# Designing a nanobody against BetI

The target was the HTH-type transcriptional regulator BetI: MTRSIRDPSARQRIITAGARAVAAHGVHAASVRVIAAEAGVSTGFITHYFTDKDELMEAVLEATNRQAAARVLRAARRDGTALERLGRAVDVMLPTDPLRRQEWQVWVAAWGEASKGDRLSDGYRAGWTGLRDIFAGLLAEAQRAGELDPAVDIEHRADRLVTLLAGIGLLAGVERPGRVRSAAERMLAEELAWLGELQPAR

The starting nanobody, numbered sequentially along its chain: QVQLQESGGGLVQPGGSLRLSCAASGSDFRKLAMGWYRQPPGKQREWVATITRRGITVYADSVKGRFAISRDNAKNTVYLQMNDLKPEDTAVYYCNAARGIKSSWGQGTQVTVSS

Predicted structure:
């Protein structure tokens, strides 16, 4: 405990190696030994900072969530209408480059482990809830500014956006285009376009 | 691509009135929601008023009752009538044309409310 607090950069280096190992090898093959090799440290060095692989995976998930949230919030805080800012917030979540695809591999791995009732459940829920709340907040701003009809169920619209993103992210793990992935990408584009058609009626 | 040009800004005394205009070109104006935003000195741009393509108007609380947004689809122009102006209304005023998550912005017109 005391040593990990004194050297946060070493802890972060292990977390970064963990994320790369999961992306490269999948969650089962990303053992403490594999992560140690990726980080250029001993397994004893890792066990100084983390009790077990589950604790390390929790830290990997939490760091991945924090980095994505910061990126989304930066995109959402640039000048623009509320709907324009929502579009940017969605865009920076898409699995369009290797680093974004790595993030989605971490999230997919966490979803699989969370279904077993293990220690990743809270981190999984926090990430999903956080992203959904950012989208819902931007939709509420759009309603207040007259961009979006006040009768629109913004909770449902936020749920649709995160669900479509999750589907696209899961399918990106296959690493090839396909009919279902293309349909999900079209559905997301259609959802964003439909928000522009839901202007106040009265 | 929608091109927007604001006009009508200037210096005015507190309690005075000013009318801003924004001429749009390059797209079907009837399909656009139009709005006004302002950037006070040293602050972020803030929303002022929206008029939907069907003519529904919505106002920020700080300007409600003093400002009126309107549109003339035949002239591809949106207006902001500003009455009972206050020093805190001092800002660069920007016109916005929006279709969903995509929008266009004018270059802005300065409004200064000062004794």
């Amino acid at each position: 405990m005391t040593r990990s607090i004194r050297d946060p950069s070493a802890r972060q280096r292990i977390i970064t190696a963990g994320a790369r190992a999961v992306a490269a090898h999948g969650v089962h093959a990303a053992s403490v030994r594999v992560i140690a090799a990726e980080a250029g440290v001993s397994t004893g060095f890792i066990t100084h900072y983390f009790t077990d692989k589950d604790e390390l995976m929790e830290a990997v998930l939490e760091a991945t969530n924090r980095q994505a949230a910061a990126r989304v919030l930066r995109a959402a805080r640039r000048d623009g209408t509320a709907l324009e800012r929502l579009g940017r917030a969605v865009d920076v979540m898409l699995p369009t480059d290797p680093l974004r695809r790595q993030e989605w591999q971490v999230w997919v791995a966490a979803w699989g482990e969370a279904s077993k009732g293990d220690r990743l459940s809270d981190g999984y829920r926090a990430g999903w809830t956080g992203l959904r709340d950012i989208f819902a907040g931007l939709l509420a701003e759009a309603q207040r500014a007259g961009e979006l009809d006040p009768a629109v169920d913004i909770e449902h619209r936020a749920d649709r956006l995160v669900t479509l993103l999750a589907g696209i992210g899961l399918l990106a793990g296959v690493e090839r285009p396909g009919r279902v992935r293309s349909a999900a990408e079209r559905m997301l584009a259609e959802e964003l376009a439909w928000l522009g058609e839901l202007q106040p009626a009265r | 691509q929608v091109q927007l040009q604001e006009s009508g800004g200037g210096l005015v005394q507190p309690g005075g009135s000013l009318r801003l205009s924004c001429a749009a070109s390059g797209s079907d104006f009837r399909k656009l929601a139009m709005g006004w935003y302002r950037q006070p000195p040293g602050k972020q741009r803030e929303w002022v008023a929206t008029i939907t393509r069907r003519g529904i108007t919505v106002y920020a609380d700080s300007v409600k009752g003093r400002f009126a947004i309107s549109r003339d689809n035949a002239k591809n122009t949106v207006y902001l009538q500003m009455n009972d102006l206050k020093p805190e209304d001092t800002a660069v005023y920007y016109c916005n044309a929006a279709r969903g998550i995509k929008s266009s912005w004018g270059q802005g017109t300065q409004v200064t409310v000062s004794s």

Every structure and outcome here was predicted by computer, and none was measured in a laboratory.

Round 1. R54K in CDR2 and R99N in CDR3 left the nanobody a stronger predicted binder. Position 54 made no lasting contact as either arginine or lysine. Binder Arg99 had only grazed target Glu197, and the shorter, neutral asparagine lost even that. The contacts did not explain the gain, and neither mutation could be credited alone. Both entered the running best.

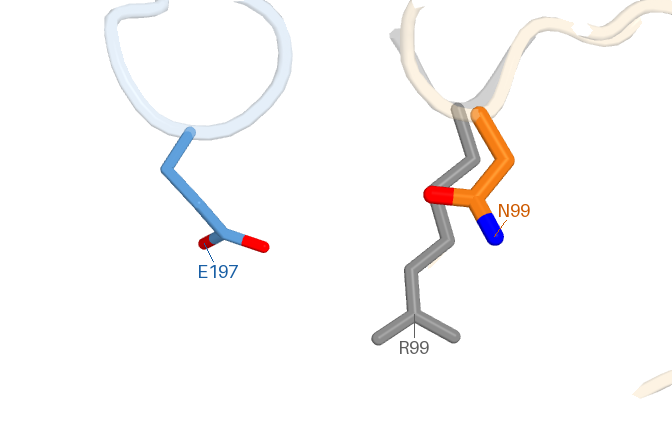
R99N near target Glu197, with the old side chain in gray, the new one in orange and target residues in blue. In every panel, a dashed line is a polar contact in that particular model; some don't hold up in repeat predictions, and the text doesn't count them.

Round 2. The model said that A33V, in CDR1, greatly weakened the interface. Binder Ala33 had just brushed target Gln199, and with the larger, branched valine the nanobody could not be placed reliably. So faint a contact gave little explanation for so large an effect. Ala33 stayed.

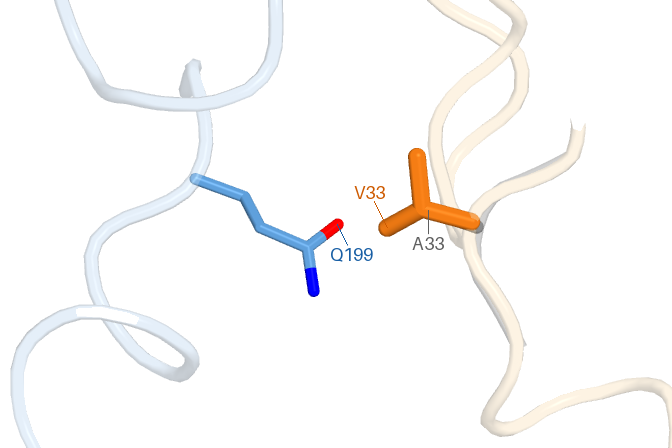
A33V beside target Gln199.

Round 3. With T52N in CDR2, the predicted complex stayed about as strong as before. Binder Thr52 had rested against Gln199 and Pro200 in the target's C-terminal tail, whereas asparagine found no regular partner. Binder Arg53 also lost its packing and backbone hydrogen bond with target Gln199, and binder Ile56 left target Ala201. These tail contacts seemed dispensable, but the running best was unchanged.

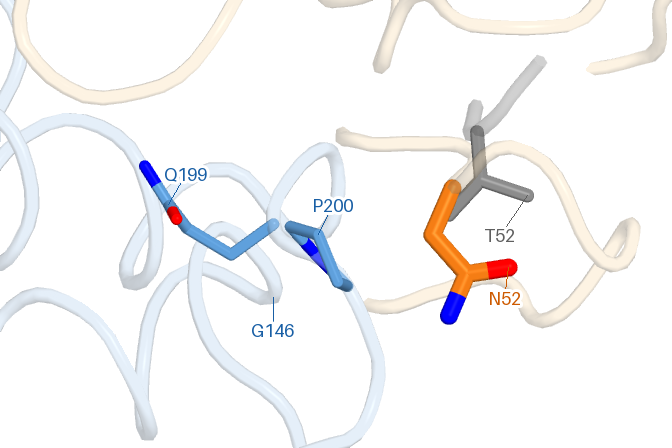
T52N with target Gly146, Gln199 and Pro200.

Round 4. Introducing S103K in CDR3 sharply lowered predicted binding. Binder Ser103 had hydrogen-bonded to Glu84 on a target helix, and the lysine variant had no dependable binding position. Lysine might seem a natural partner for glutamate, but its long side chain probably could not fit where the small hydroxyl had served. Serine was kept.

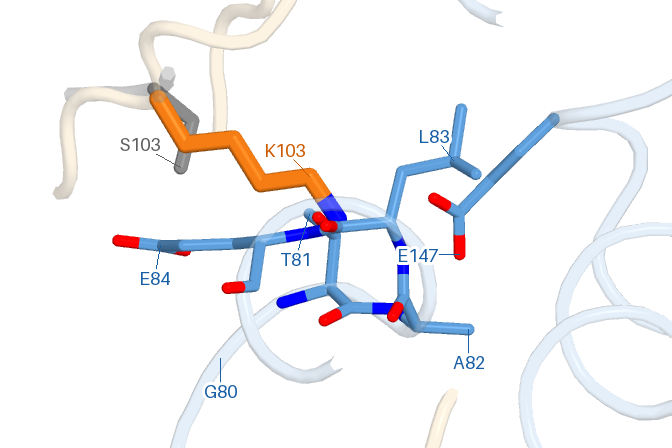
S103K overlaid on the earlier design's pose, with target Gly80, Thr81, Ala82, Leu83, Glu84 and Glu147.

Round 5. I101M in CDR3 left the nanobody a roughly equal binder in the prediction. Binder Ile101 had nestled against Leu83, Gly87 and Leu192, a nonpolar patch on the target's helices. Methionine kept both leucines and traded Gly87 for Gly196, suggesting that another hydrophobic side chain of similar size could serve. In the binder's framework, Tyr37 and Arg45 stopped packing against target Thr81 and Asp79, respectively, and Trp105 lost its hydrogen bond to target Glu84. Isoleucine remained.

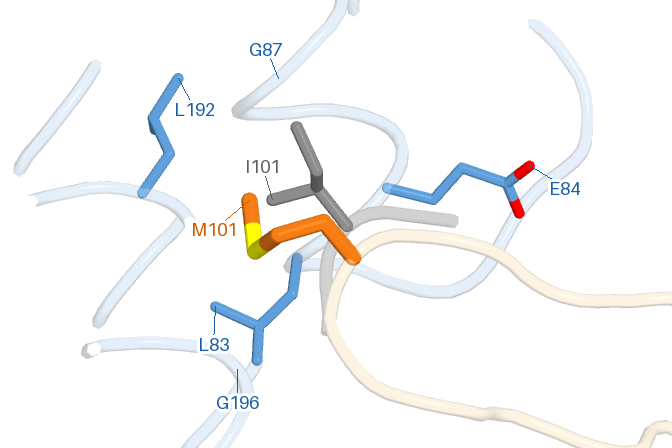
I101M among target Leu83, Glu84, Gly87, Leu192 and Gly196.

Round 6. According to the model, N96A and G100A, both in CDR3, severely weakened the interface. Binder Asn96 had lightly touched target Thr81, and binder Gly100 had skimmed target Leu83 and Gly196. The variant yielded no trustworthy complex. Alanine may have crowded position 100 or restricted the loop's backbone, but the loss of the polar Asn96 could also have mattered. Neither was retained.

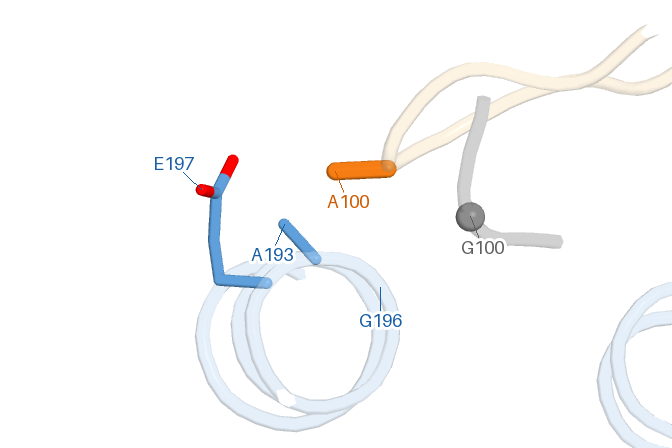
G100A overlaid on the earlier design's pose, near target Ala193, Gly196 and Glu197.

Round 7. Owing to R53G in CDR2 and S103R in CDR3, the modelled complex weakened greatly. Binder Arg53 had formed a salt bridge with target Glu197, as well as packing and a backbone hydrogen bond with target Gln199. Glycine removed that side chain, while arginine replaced the serine bonded to target Glu84. No convincing arrangement emerged. The result echoed S103K, although either mutation could have been responsible, and both were dropped.

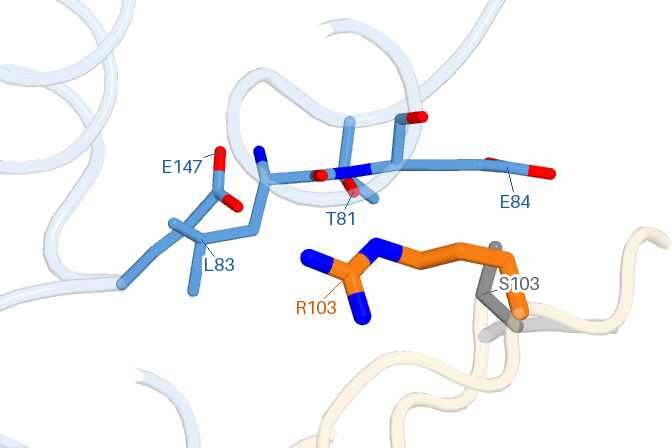
S103R overlaid on the earlier design's pose, with target Thr81, Leu83, Glu84 and Glu147.

Round 8. Introducing I56V in CDR2 raised predicted binding. Valine lay against the same target residues as isoleucine had: Pro200, Ala201 and Arg202. In addition, binder Thr52 gained a hydrogen bond to the backbone of target Pro200, and binder Lys54 settled against target Ala201. Trimming one carbon may have let the loop sit closer to the tail in this arrangement. Val56 joined the running best.

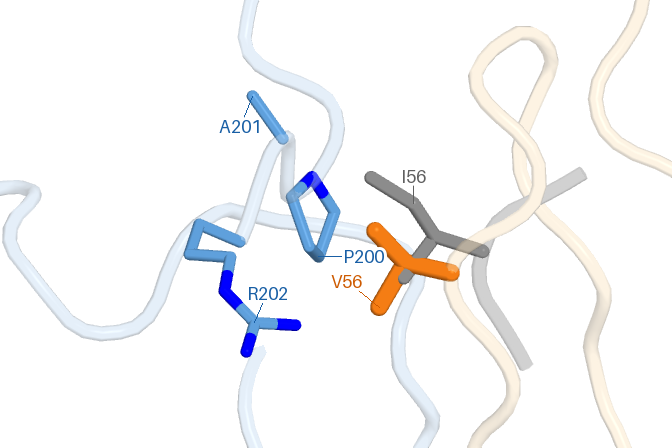
I56V against target Pro200, Ala201 and Arg202.

Round 9. V56I and V58P, both in CDR2, left the nanobody a much weaker predicted binder. Ile56 kept the tail contacts, but where binder Val58 had pressed against target Gly146, proline only grazed target Arg144, Ala145 and Gly146. Binder Thr52 lost its hold on target Gln199 and the Pro200 backbone, and binder Arg53 lost its salt bridge to target Glu197. Undoing round 8 probably cost something, and proline may also have distorted the backbone. Both valines stayed.

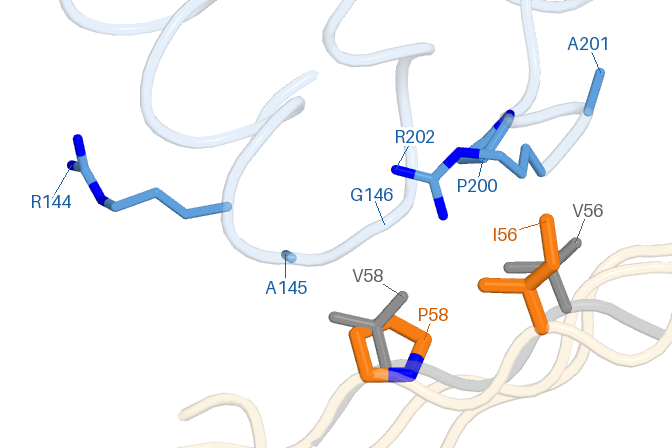
V56I and V58P with target Arg144, Ala145, Gly146, Pro200, Ala201 and Arg202.

Round 10. The model said that A33V in CDR1, T52N and V56I in CDR2, and N99Q in CDR3 together strengthened the interface. Binder positions 33, 52 and 56 left the target's tail, with Val33 and Asn52 now brushing target Gly146. The longer Gln99 reached target Gly196, where asparagine had made no lasting contact. Binder Arg53 exchanged its Glu197 salt bridge and Gln199 hydrogen bond for a hydrogen bond to the target's Gly196 backbone and packing against Leu198. In the framework, Arg45 gained a salt bridge to target Asp79, while Trp47 left target Arg144. The nanobody seemed to have shifted its grip, which may be why Val33, so costly alone, was now accepted. No single mutation could be credited, and all four entered the running best.

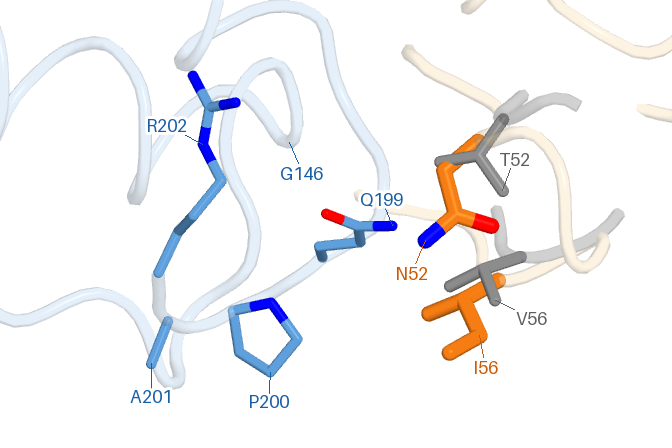
T52N and V56I with target Gly146, Gln199, Pro200, Ala201 and Arg202.

Round 11. With N52L and R53K in CDR2 and N96D and I101A in CDR3, the predicted complex became far weaker. It had no well-defined geometry. Alanine was probably too short to cover the target's Leu83, Gly87 and Leu192 patch, and lysine may not have reproduced arginine's bond to the target's Gly196 backbone. Binder Asn52 and Asn96 had only skimmed target Gly146 and Thr81, respectively. The effects could not be separated, and the set was discarded.

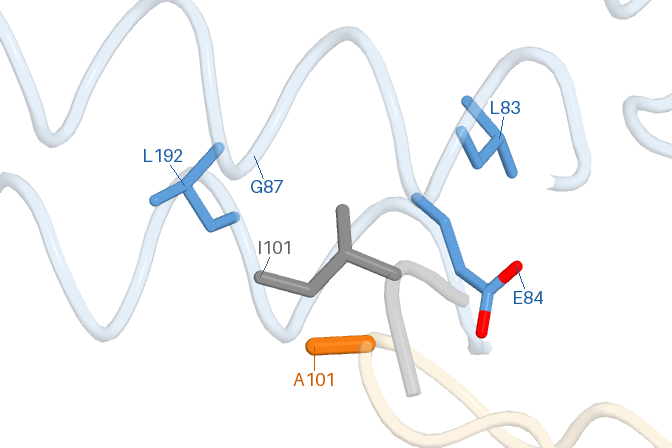
I101A overlaid on the earlier design's pose, with target Leu83, Glu84, Gly87 and Leu192.

Round 12. Introducing V33A in CDR1 with N96R, G100K and I101V in CDR3 lowered predicted binding steeply. The nanobody's placement became uncertain. Long, charged side chains had replaced binder Asn96, beside target Thr81, and binder Gly100, beside target Leu83, Leu195 and Gly196. Crowding was a plausible cause, though the smaller residues at 101, on the leucine patch, and 33, near target Gly146, could have contributed. None was kept.

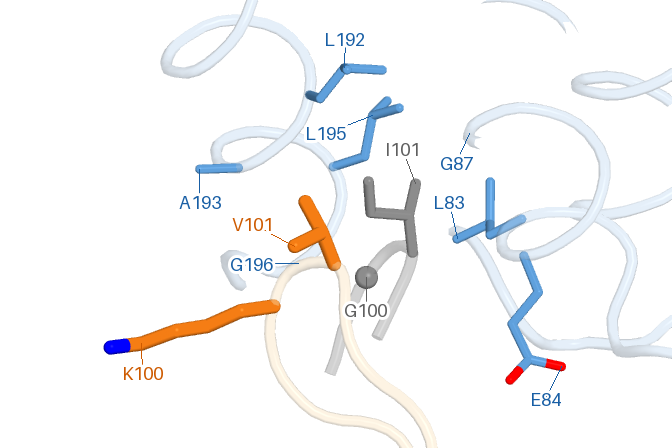
I101V and G100K overlaid on the earlier design's pose, with target Leu83, Glu84, Gly87, Leu192, Ala193, Leu195 and Gly196.

Round 13. G100N in CDR3 left the nanobody a weaker predicted binder. Glycine had lightly touched target Leu83, Leu195 and Gly196, while asparagine leaned against target Ala193 instead. This single mutation showed that a firmer contact need not help. Along with the alanine and lysine variants, it suggested that the loop needed glycine's small size or flexibility here. Gly100 stayed.

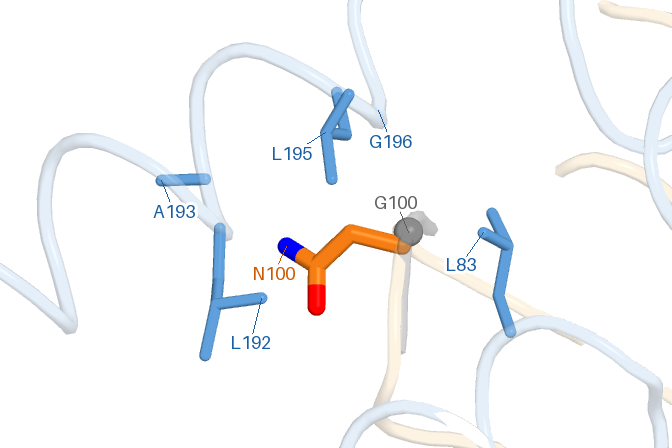
G100N among target Leu83, Leu192, Ala193, Leu195 and Gly196.

Round 14. In the model, V58L in CDR2 and N96Y in CDR3 greatly weakened the interface. Binder Val58 had fitted against target Ala145 and Gly146, at the end of a helix, and binder Asn96 had brushed target Thr81. Both replacements were bulkier, and no reliable complex was found. Either might have pushed the surfaces apart, and both were set aside.

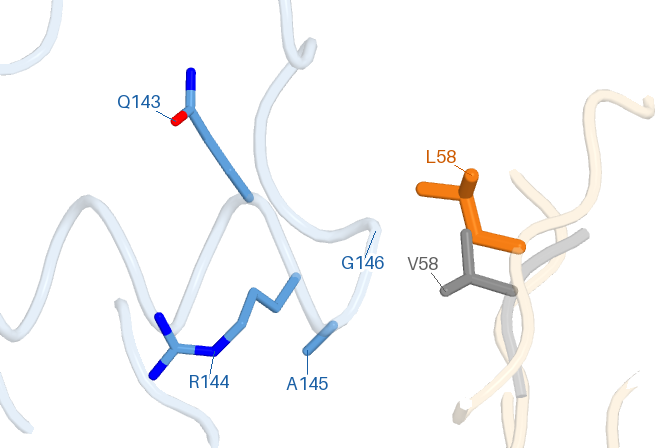
V58L near target Gln143, Arg144, Ala145 and Gly146.

Round 15. Owing to L32Y and V33I in CDR1, V58N in CDR2 and Q99R in CDR3, the computed complex weakened. Position 32 still had no regular partner, Ile33 reached target Glu147, and Asn58 remained against target Ala145 and Gly146. Arg99 gave up glutamine's packing on target Gly196 and only grazed Glu197. Binder Trp47 lost its hydrogen bond to the target's Ala145 backbone, while binder Thr50 and Arg53 slipped off target Gly146 and Leu198, respectively. These losses plausibly outweighed the new contact, and the running best stood.

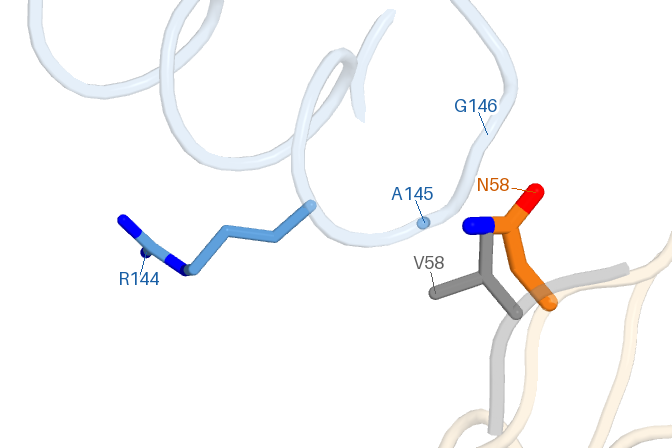
V58N beside target Arg144, Ala145 and Gly146.

Round 16. Introducing N52H and V58Y in CDR2 with I101Y and S103K in CDR3 drastically lowered predicted binding. Larger residues now faced target Gly146, Ala145, the leucine patch and Glu84, and the model could not settle on a complex. S103K had been very damaging alone in round 4, so little could be concluded about the three new rings. All four were dropped.

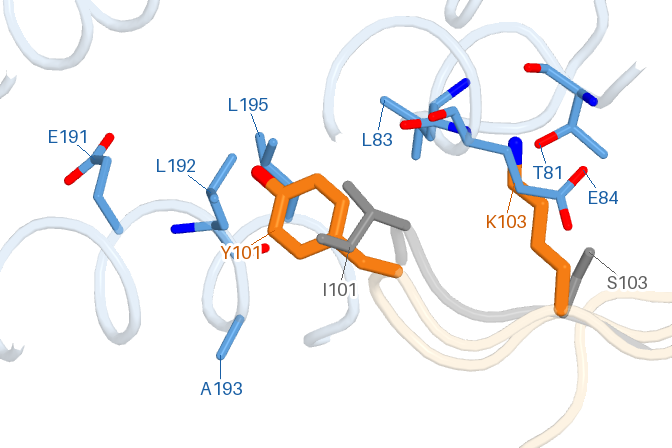
I101Y and S103K overlaid on the earlier design's pose, with target Thr81, Leu83, Glu84, Glu191, Leu192, Ala193 and Leu195.

Round 17. K54R and V58T in CDR2, with A98Q and Q99R in CDR3, left the nanobody a weaker predicted binder. Arg54 newly grazed target Asp149, and Thr58 preserved valine's contacts with target Ala145 and Gly146. Gln98 packed against and hydrogen-bonded to target Thr81, which alanine had not done. However, Arg99 lost target Gly196 and binder Arg53 left target Leu198, as in round 15. Both rounds combined Q99R with a polar residue at 58, so either could have been at fault. None was adopted.

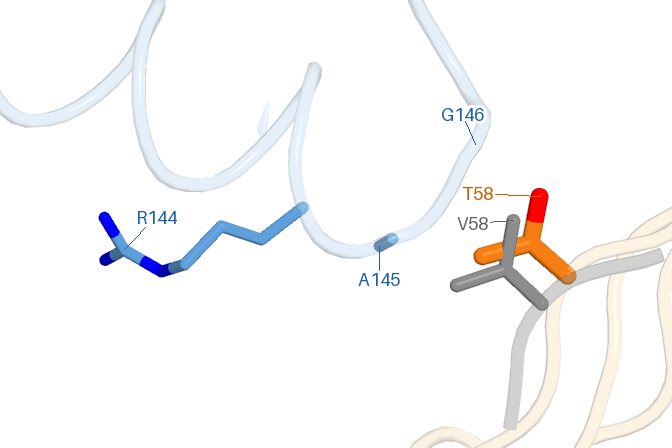
V58T beside target Arg144, Ala145 and Gly146.

The best design overall came from round 10 and differed from the start by A33V, T52N, R54K and R99Q. It was predicted to bind far better than the starting nanobody, with a confidently modelled interface.

Its sequence was: QVQLQESGGGLVQPGGSLRLSCAASGSDFRKLVMGWYRQPPGKQREWVATINRKGITVYADSVKGRFAISRDNAKNTVYLQMNDLKPEDTAVYYCNAAQGIKSSWGQGTQVTVSS

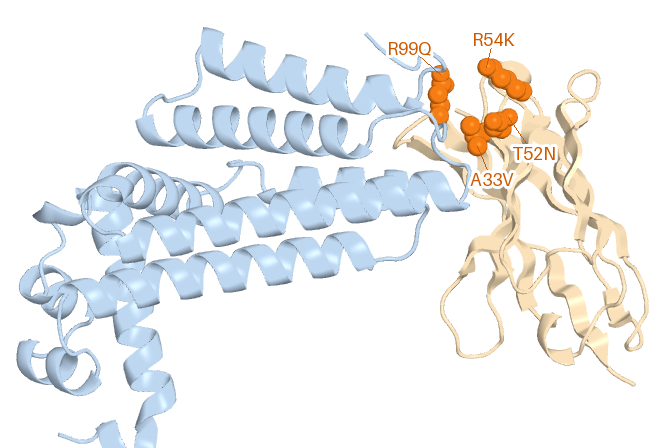
The whole final complex, with the target in pale blue, the binder in pale orange and side chains that differ from the start as orange spheres.

The predictions favored a binder that held three parts of BetI. Around target Asp79 to Gly87, they favored a medium-sized hydrophobic residue at binder position 101, isoleucine or methionine, to cover Leu83 and nearby Leu192, and a small serine at 103 to hydrogen-bond with Glu84. The framework supported this, though it was never varied: binder Tyr37 and Trp105 lay against target Thr81, Trp105 also bonded to Glu84, and binder Arg45 paired with target Asp79.

At target Ala145 and Gly146, the favored design used binder Trp47 and Thr50 to hydrogen-bond with the Ala145 backbone, beside a compact, nonpolar Val58. Along target Gly196 to Leu198, it used binder Arg53 for a backbone hydrogen bond and packing, with a neutral Gln99 against Gly196. Contact with the very end of the target's tail was not required.

The predictions argued most directly against lysine at binder position 103 and against replacing Gly100, and more tentatively against changing Arg53, Val58 or Asn96, which were only altered in combinations. They did not reliably reward adding positive charge near the target's glutamates, and the verdict on Val33 depended on the mutations that came with it.